Side-chain replacements in a minibinder for tyrosine/DOPA decarboxylase 1

The target is tyrosine/DOPA decarboxylase 1 from Liliopsida.

Target sequence: MAEQFERMVGMDERFEVVEPRRFALVCFRLRPKRGGSCEMNWKLLEAVNASGRAFMTHAVVEGKYVLRMAIGTSLTEERHVLGAWKVIQEMADGIVSEEDQ

Starting binder sequence: GPPLSPRDQKMVDEINAKIDEIFDQYGLDPYLKKALKKAVRNRAGKISAEEFEENLRMIFFVIFANAGMADDEAGIEEAVKKLTAIYKKYQ

Folding the sequences together gives this model.
């Protein structure tokens, strides 16, 4: 499941995977070039978590605000992973579109 | 959002109290507690108990993983069932 989530993130040009995936944890962020400032990633985290449909944590690594998605292997089905990614994309659409203006 | 109905507000208050107990019991991150409470308020009365429970399983996996307890499946299940029981009581 985590490998599938990582692939979906990597296929969206707004995002980049940060560091290789380790265990069930995918680390990623909105690219700075595509409006992905620390503030934008913070806003994305807040919006996703407030939705109650997906949940993420963060870390600050070398000045980068990195989003962390933990994908459970025993409790998680593929539809939950796809749904979580859909929520992330929806929230990012609004945030990135505002930045590009 | 709009104000919750008195029934939904009572449900949320009871869920929030149980969230406090669970986070204290397992030593979970208070900043994730605040985010969870906001998520619950935003979904209160808008989803089925089944959807609430499924969302909580995903959420509590993240919360427990953040505490280094991703393999505590019994703890995750206990937390999810306690909160879902309250949600069901108000359906």
């Amino acid at each position: 499941m985590a490998e599938q989530f990582e692939r979906m993130v990597g296929m969206d040009e707004r995002f980049e995977v940060v560091e290789p995936r380790r265990f069930a944890l995918v680390c990623f962020r909105l690219r700075p070039k595509r409006g992905g400032s620390c503030e934008m990633n913070w806003k994305l985290l807040e919006a996703v978590n407030a939705s109650g449909r997906a949940f993420m944590t963060h870390a600050v690594v070398e000045g980068k605000y990195v989003l962390r998605m933990a994908i459970g292997t025993s409790l998680t089905e593929e539809r939950h992973v796809l749904g979580a990614w859909k929520v992330i994309q929806e929230m990012a659409d609004g945030i990135v579109s505002e930045e590009d203006q | 959002g709009p104000p919750l109905s008195p029934r939904d507000q009572k449900m949320v208050d009871e869920i929030n109290a149980k969230i406090d107990e669970i986070f204290d019991q397992y030593g979970l991150d208070p900043y994730l507690k605040k985010a969870l409470k906001k998520a619950v308020r935003n979904r209160a009365g808008k989803i089925s108990a089944e959807e609430f429970e499924e969302n909580l399983r995903m959420i509590f996996f993240v919360i427990f993983a953040n505490a280094g307890m991703a393999d505590d499946e019994a703890g995750i299940e206990e937390a999810v069932k306690k909160l879902t029981a309250i949600y069901k009581k108000y359906q």

All structures and effects on binding described here are computed predictions, not measurements.

The first round makes the binder replacements N55->R, F61->L and A74->K, and the modelled interface deteriorates. On binder helix 3, the ring of F61 lies across target A70, I71 and G72, whereas leucine reaches only A70. Binder R55 moves a backbone hydrogen bond from target G52 to R53, and position 74 makes no steady contact. Lost aromatic packing is a plausible cause. The starting design remains the parent, the best design so far, on which the next round builds.

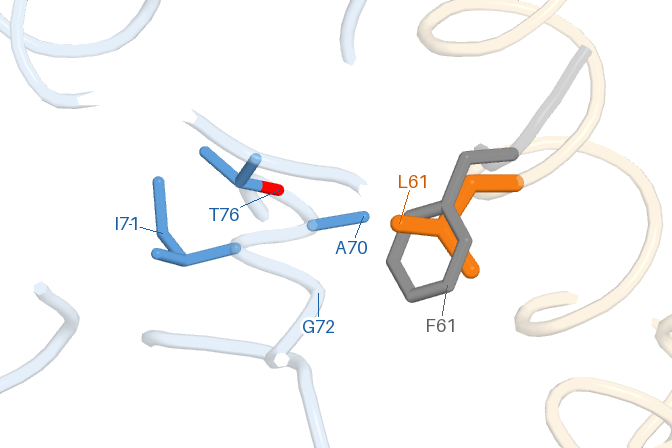
F61->L beside target A70, I71 and G72, with the old side chain gray, the new one orange and target residues blue. Only one of the repeated predictions is pictured each time, with dashes for its possible hydrogen bonds; a bond that most other predictions lack is treated as absent in the text.

With R43->E, E54->W and V62->A in round two, the modelled interface deteriorates sharply. No reliable pose emerges, so only the old contacts offer clues. Tryptophan cannot keep the salt bridge from binder E54 to target R79, and alanine offers target F55 and M56 less surface than valine. These losses may outweigh any relief of repulsion between binder R43 and target R53.

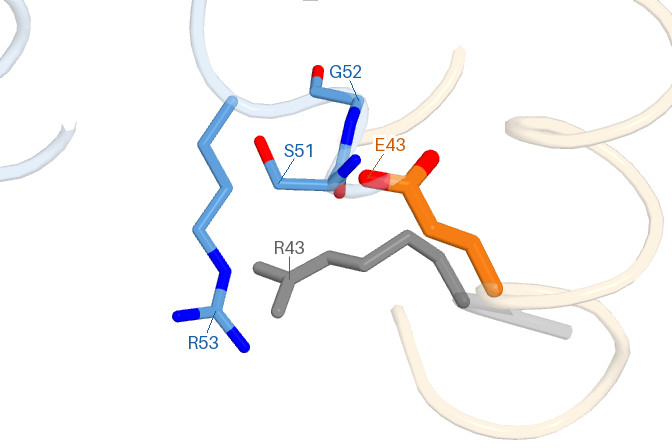
R43->E beside target S51, G52 and R53.

Round three pairs L32->N with N55->R, and the modelled interface deteriorates greatly. L32, on binder helix 2, rests against target F55 and T57, which asparagine only grazes. Binder R55 keeps the hydrogen bond to target G52 and leans on R53. Despite new contacts elsewhere, removing hydrophobic cover from target F55 appears costly.

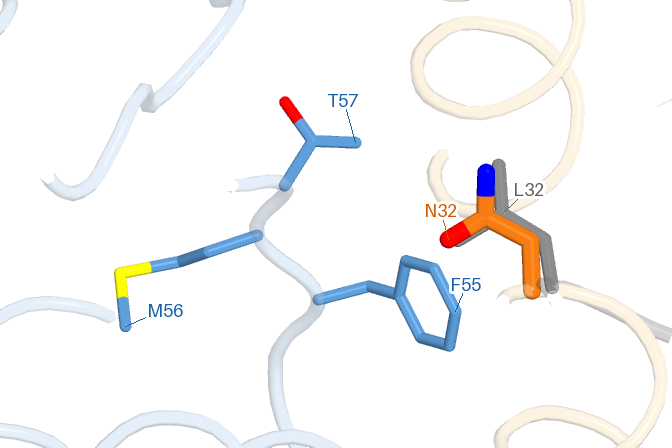
L32->N near target F55, M56 and T57.

In round four, L32->V, N55->L and M58->T bring a large deterioration of the modelled interface, and the binder cannot be placed with confidence. Shorter side chains may fail to reach target F55 and T57 from position 32, and target H80 from position 58. Leucine also lacks the amide with which binder N55 bonds to the backbone of target G52.

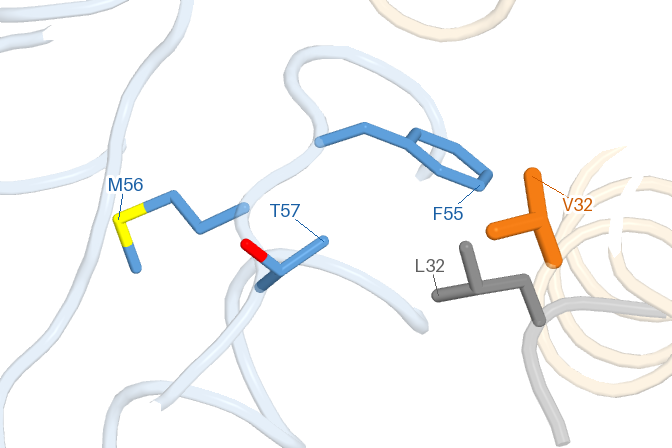
L32->V near target F55, M56 and T57.

Round five combines R43->A, M58->F and F61->Q. The modelled interface deteriorates severely, again without a dependable pose. In the parent, R43 lies against target S51 and R53, M58 against target H80, and F61 against target A70 to G72. Disturbing all three patches together may leave too little to hold the binder in place.

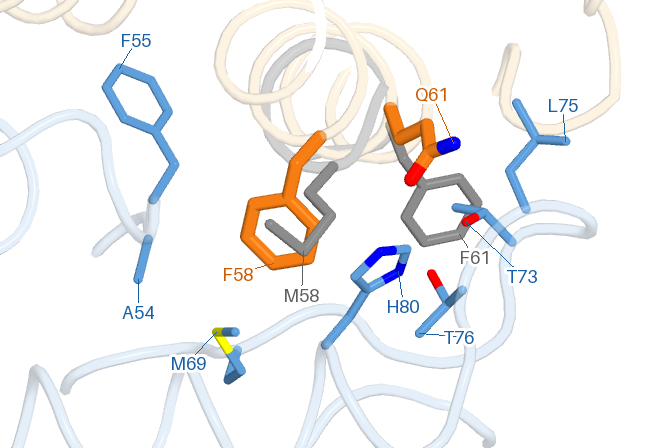
M58->F and F61->Q among target F55, M69, L75, T76 and H80.

After F61->M, V62->L and E73->S in round six, the modelled interface deteriorates. Binder L62 extends its packing to target T57 and A70, and binder S73 preserves the hydrogen bond to target S74. Methionine, however, leaves the site of the F61 ring for target T73, L75 and T76, while binder K38 and N66 lose their packing. The new contacts seem a poor exchange for the old.

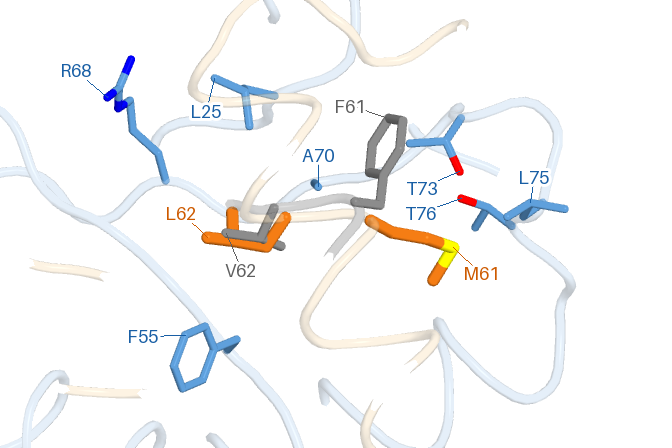
V62->L and F61->M with target F55, A70, T73, L75 and T76.

Round seven introduces M58->Q and V62->N, and the modelled interface improves. On helix 3, methionine meets target H80 and valine meets target F55 and M56 through packing alone. Their successors add hydrogen bonds: Q58 to the backbone of target F55 and N62 to that of target A70, each also packing against its partner. Amides can both donate and accept hydrogen bonds, which probably suits a surface with accessible backbone groups. Neither replacement can take sole credit, and both pass into the new parent.

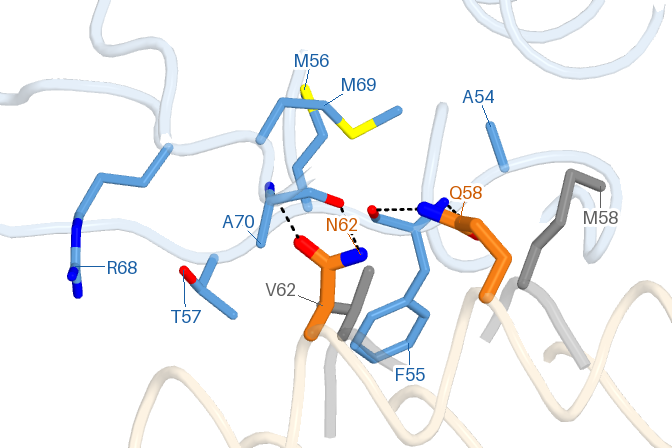
V62->N and M58->Q with target F55, M56 and A70.

Q58->E, F60->M and F61->E follow in round eight, where the modelled interface deteriorates markedly. Binder E58 loses the backbone bond to target F55 and turns toward S74 and L75. Binder E61 hydrogen-bonds to target T73 and S74, while position 60 has no steady contact. The new bonds probably cannot repay the loss of the ring and the cost of drawing two carboxylates away from water.

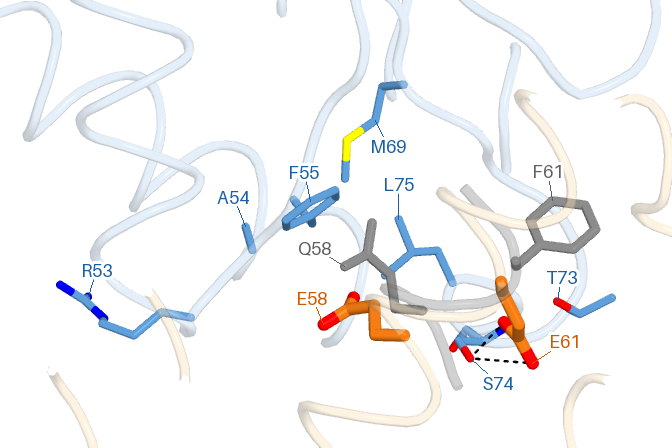
Q58->E and F61->E near target F55, T73, S74 and L75.

Round nine, with A35->S and K46->V, leaves the modelled interface essentially unchanged. Serine on helix 2 sits against target F55 as alanine does, and binder loop position 46 has no lasting contact in either form. The parent is kept.

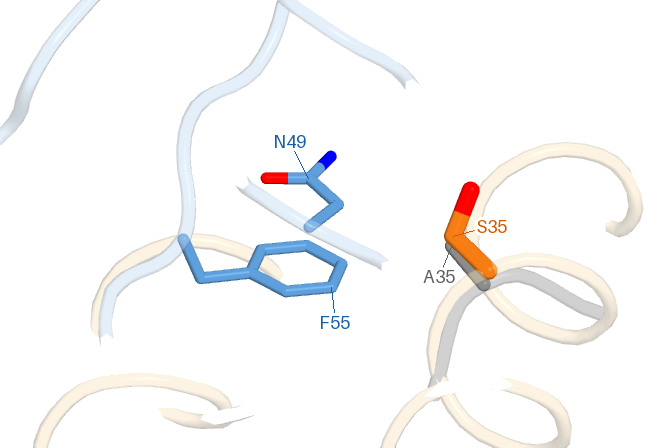
A35->S beside target N49 and F55.

A35->G and I63->V come in round ten, and the modelled interface holds about level. Glycine only brushes target N49, A50 and F55, but binder V63 still meets the F55 ring. A little trimming here seems tolerable, perhaps helped by new packing on target H58 and H80. Neither replacement is retained.

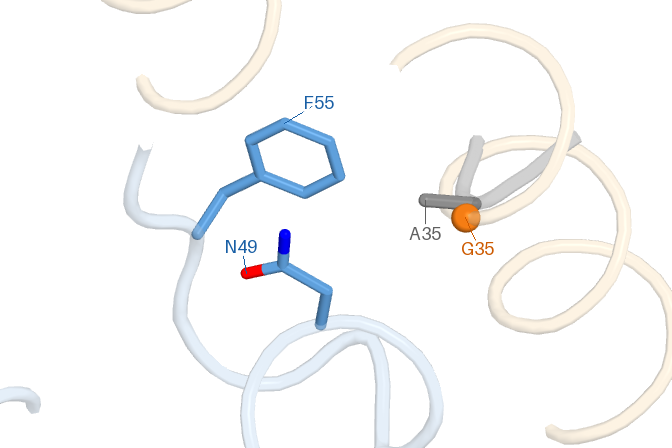
A35->G beside target N49 and F55.

Round eleven makes A39->V and I59->F, and the modelled interface deteriorates steeply. Valine presses on target G52, which alanine scarcely reaches, and phenylalanine adds target G52 and A54 to isoleucine's contact with F55. These added contacts do not explain the result, although crowding at the target loop around G52 is possible.

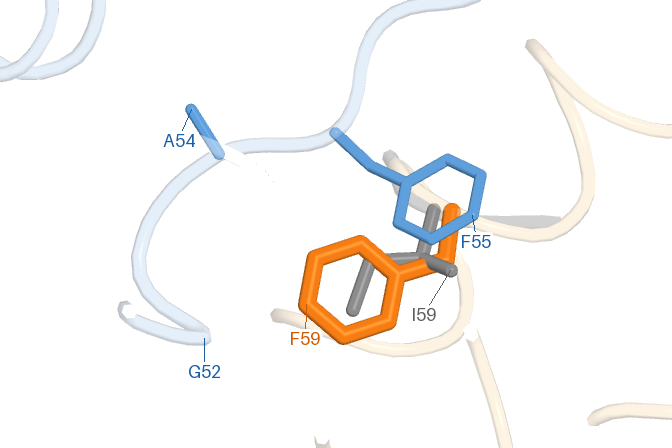
I59->F against target G52, A54 and F55.

With Y31->W, E54->D and I59->T in round twelve, the modelled interface improves. The shorter binder D54 keeps the salt bridge to target R79 and adds a hydrogen bond and packing with H80. Binder T59 stays against target F55, while W31 has no steady contact. Binder Q58 also rearranges, trading its bond to target F55 for bonds to the L75 backbone and T76, and settling against H80. A better-fitting polar network is the likely gain, though no replacement is tested alone. All three enter the parent.

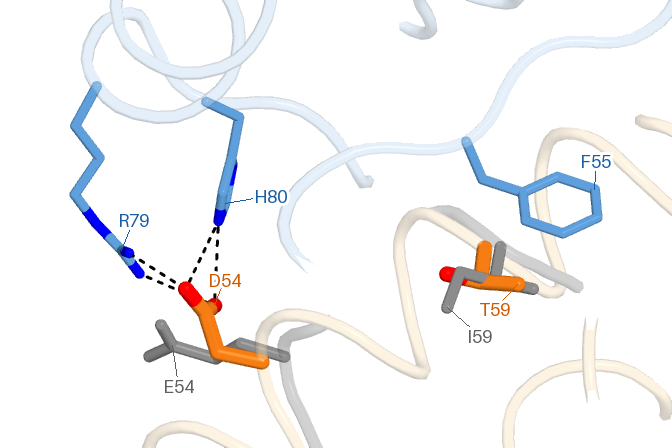
E54->D and I59->T with target F55, R79 and H80.

In round thirteen, A39->H and A65->G make little difference to the modelled interface. Unlike alanine, binder H39 hydrogen-bonds to the backbone of target N49 and A54 and lies against G52, A54 and F55. Glycine at binder position 65 gives up faint contacts with target L25 and A70. The contacts do not show why the new bonds bring no net gain, and the parent stands.

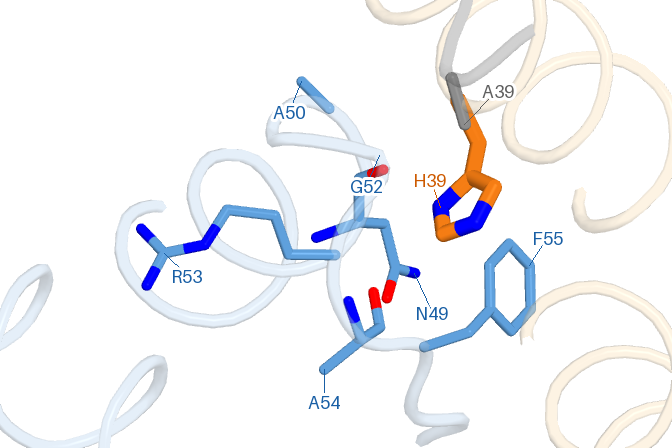
A39->H among target N49, G52, A54 and F55.

Round fourteen brings A39->L and N62->W, and the modelled interface deteriorates drastically. In this parent, N62 bonds to the backbone of both target F55 and A70. Tryptophan gives up those bonds for one to the backbone of target R53 and broad packing that reaches M69, H80 and A84, while binder L39 meets target F55. The pose shifts, and binder K38 and N42 lose target A50, suggesting that the indole is too large for the original fit.

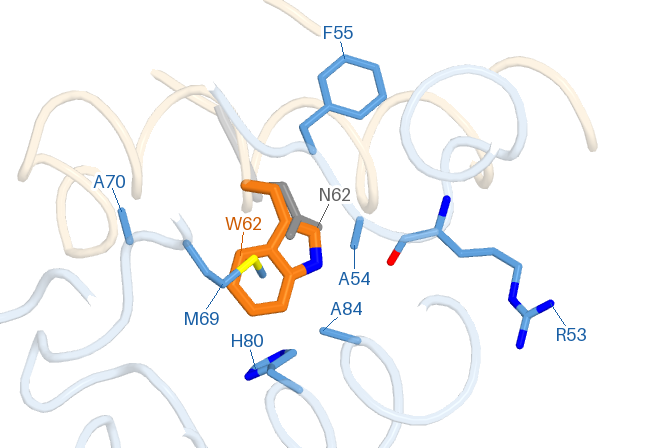
N62->W near target R53, F55, M69, A70 and H80, with the old binder laid onto the new pose.

Under N42->V and Q58->F in round fifteen, the modelled interface deteriorates heavily. Valine cannot reproduce the hydrogen bond from binder N42 to the backbone of target A50. Phenylalanine contacts target A54, M69, T76, H80 and A84, but forfeits glutamine's bonds to L75 and T76, and binder N62 loses its bond to target F55. Nonpolar bulk appears to be no substitute for these directional contacts.

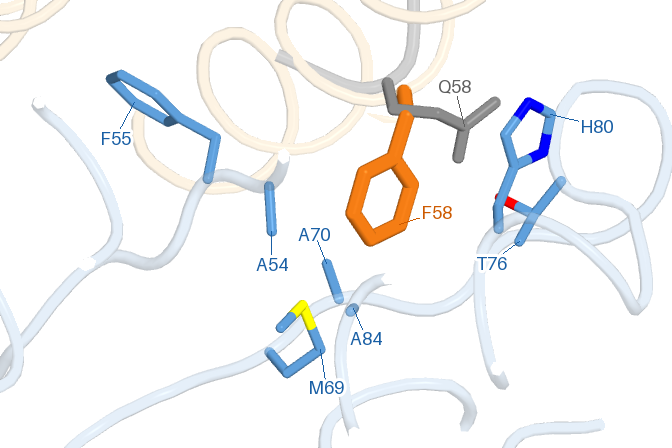
Q58->F among target A54, M69, T76, H80 and A84.

Round sixteen joins Q58->L, N62->R and N66->Q, and the modelled interface deteriorates by a wide margin. Binder L58 still touches target H80 but has no polar group for L75 or T76. Binder R62 keeps the bond to target A70 and loses that to F55. Although binder Q66 gains bonds to target T57 and R68, binder E73 loses its bond to target S74. The disrupted network around binder positions 58 and 62 probably dominates.

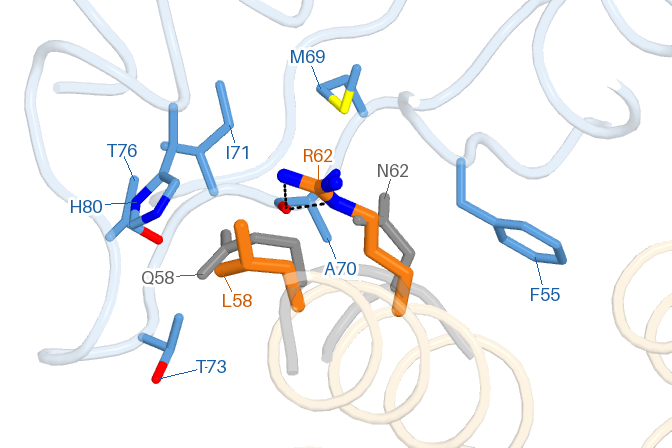
N62->R and Q58->L near target F55, M69, A70, T76 and H80.

The best design is the parent from round twelve, carrying Y31->W, E54->D, M58->Q, I59->T and V62->N. Its modelled interface improves greatly on that of the starting binder and is predicted with confidence.

Final binder sequence: GPPLSPRDQKMVDEINAKIDEIFDQYGLDPWLKKALKKAVRNRAGKISAEEFEDNLRQTFFNIFANAGMADDEAGIEEAVKKLTAIYKKYQ

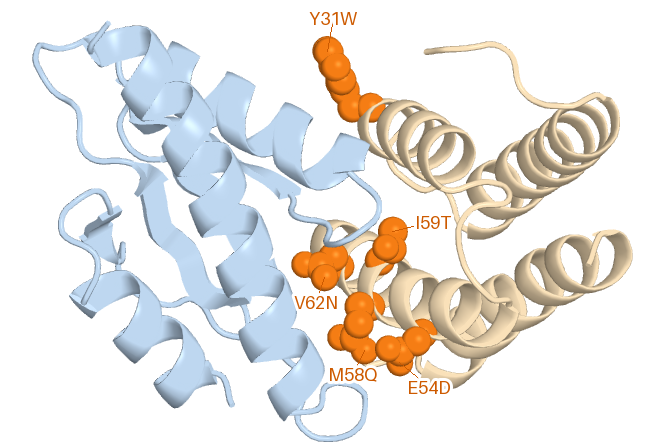
The whole final complex, with the target pale blue, the binder pale orange and side chains that differ from the start as orange spheres.

The predictions favor a binder that combines hydrophobic packing with a compact polar network on helix 3. Binder L32, A35, T59 and I63 surround target F55, with some tolerance at positions 35 and 63, and the aromatic F61 covers target A70 to G72 and L75. Amides suit binder positions 58 and 62, where they bond to the target backbone and T76, and a short acid at position 54 serves target R79 and H80. Around them, binder N42 and N55 bond to the backbone of target A50 and G52, K38 pairs with target E46, and E73 and I76 engage target S74 and L75.

Because every round combines replacements, the warnings are inferences. The predictions disfavor designs that lose binder L32 or the F61 ring, put phenylalanine at position 59, or exchange the amides at 58 and 62 for charged or bulky nonpolar groups, even when those touch more of the target.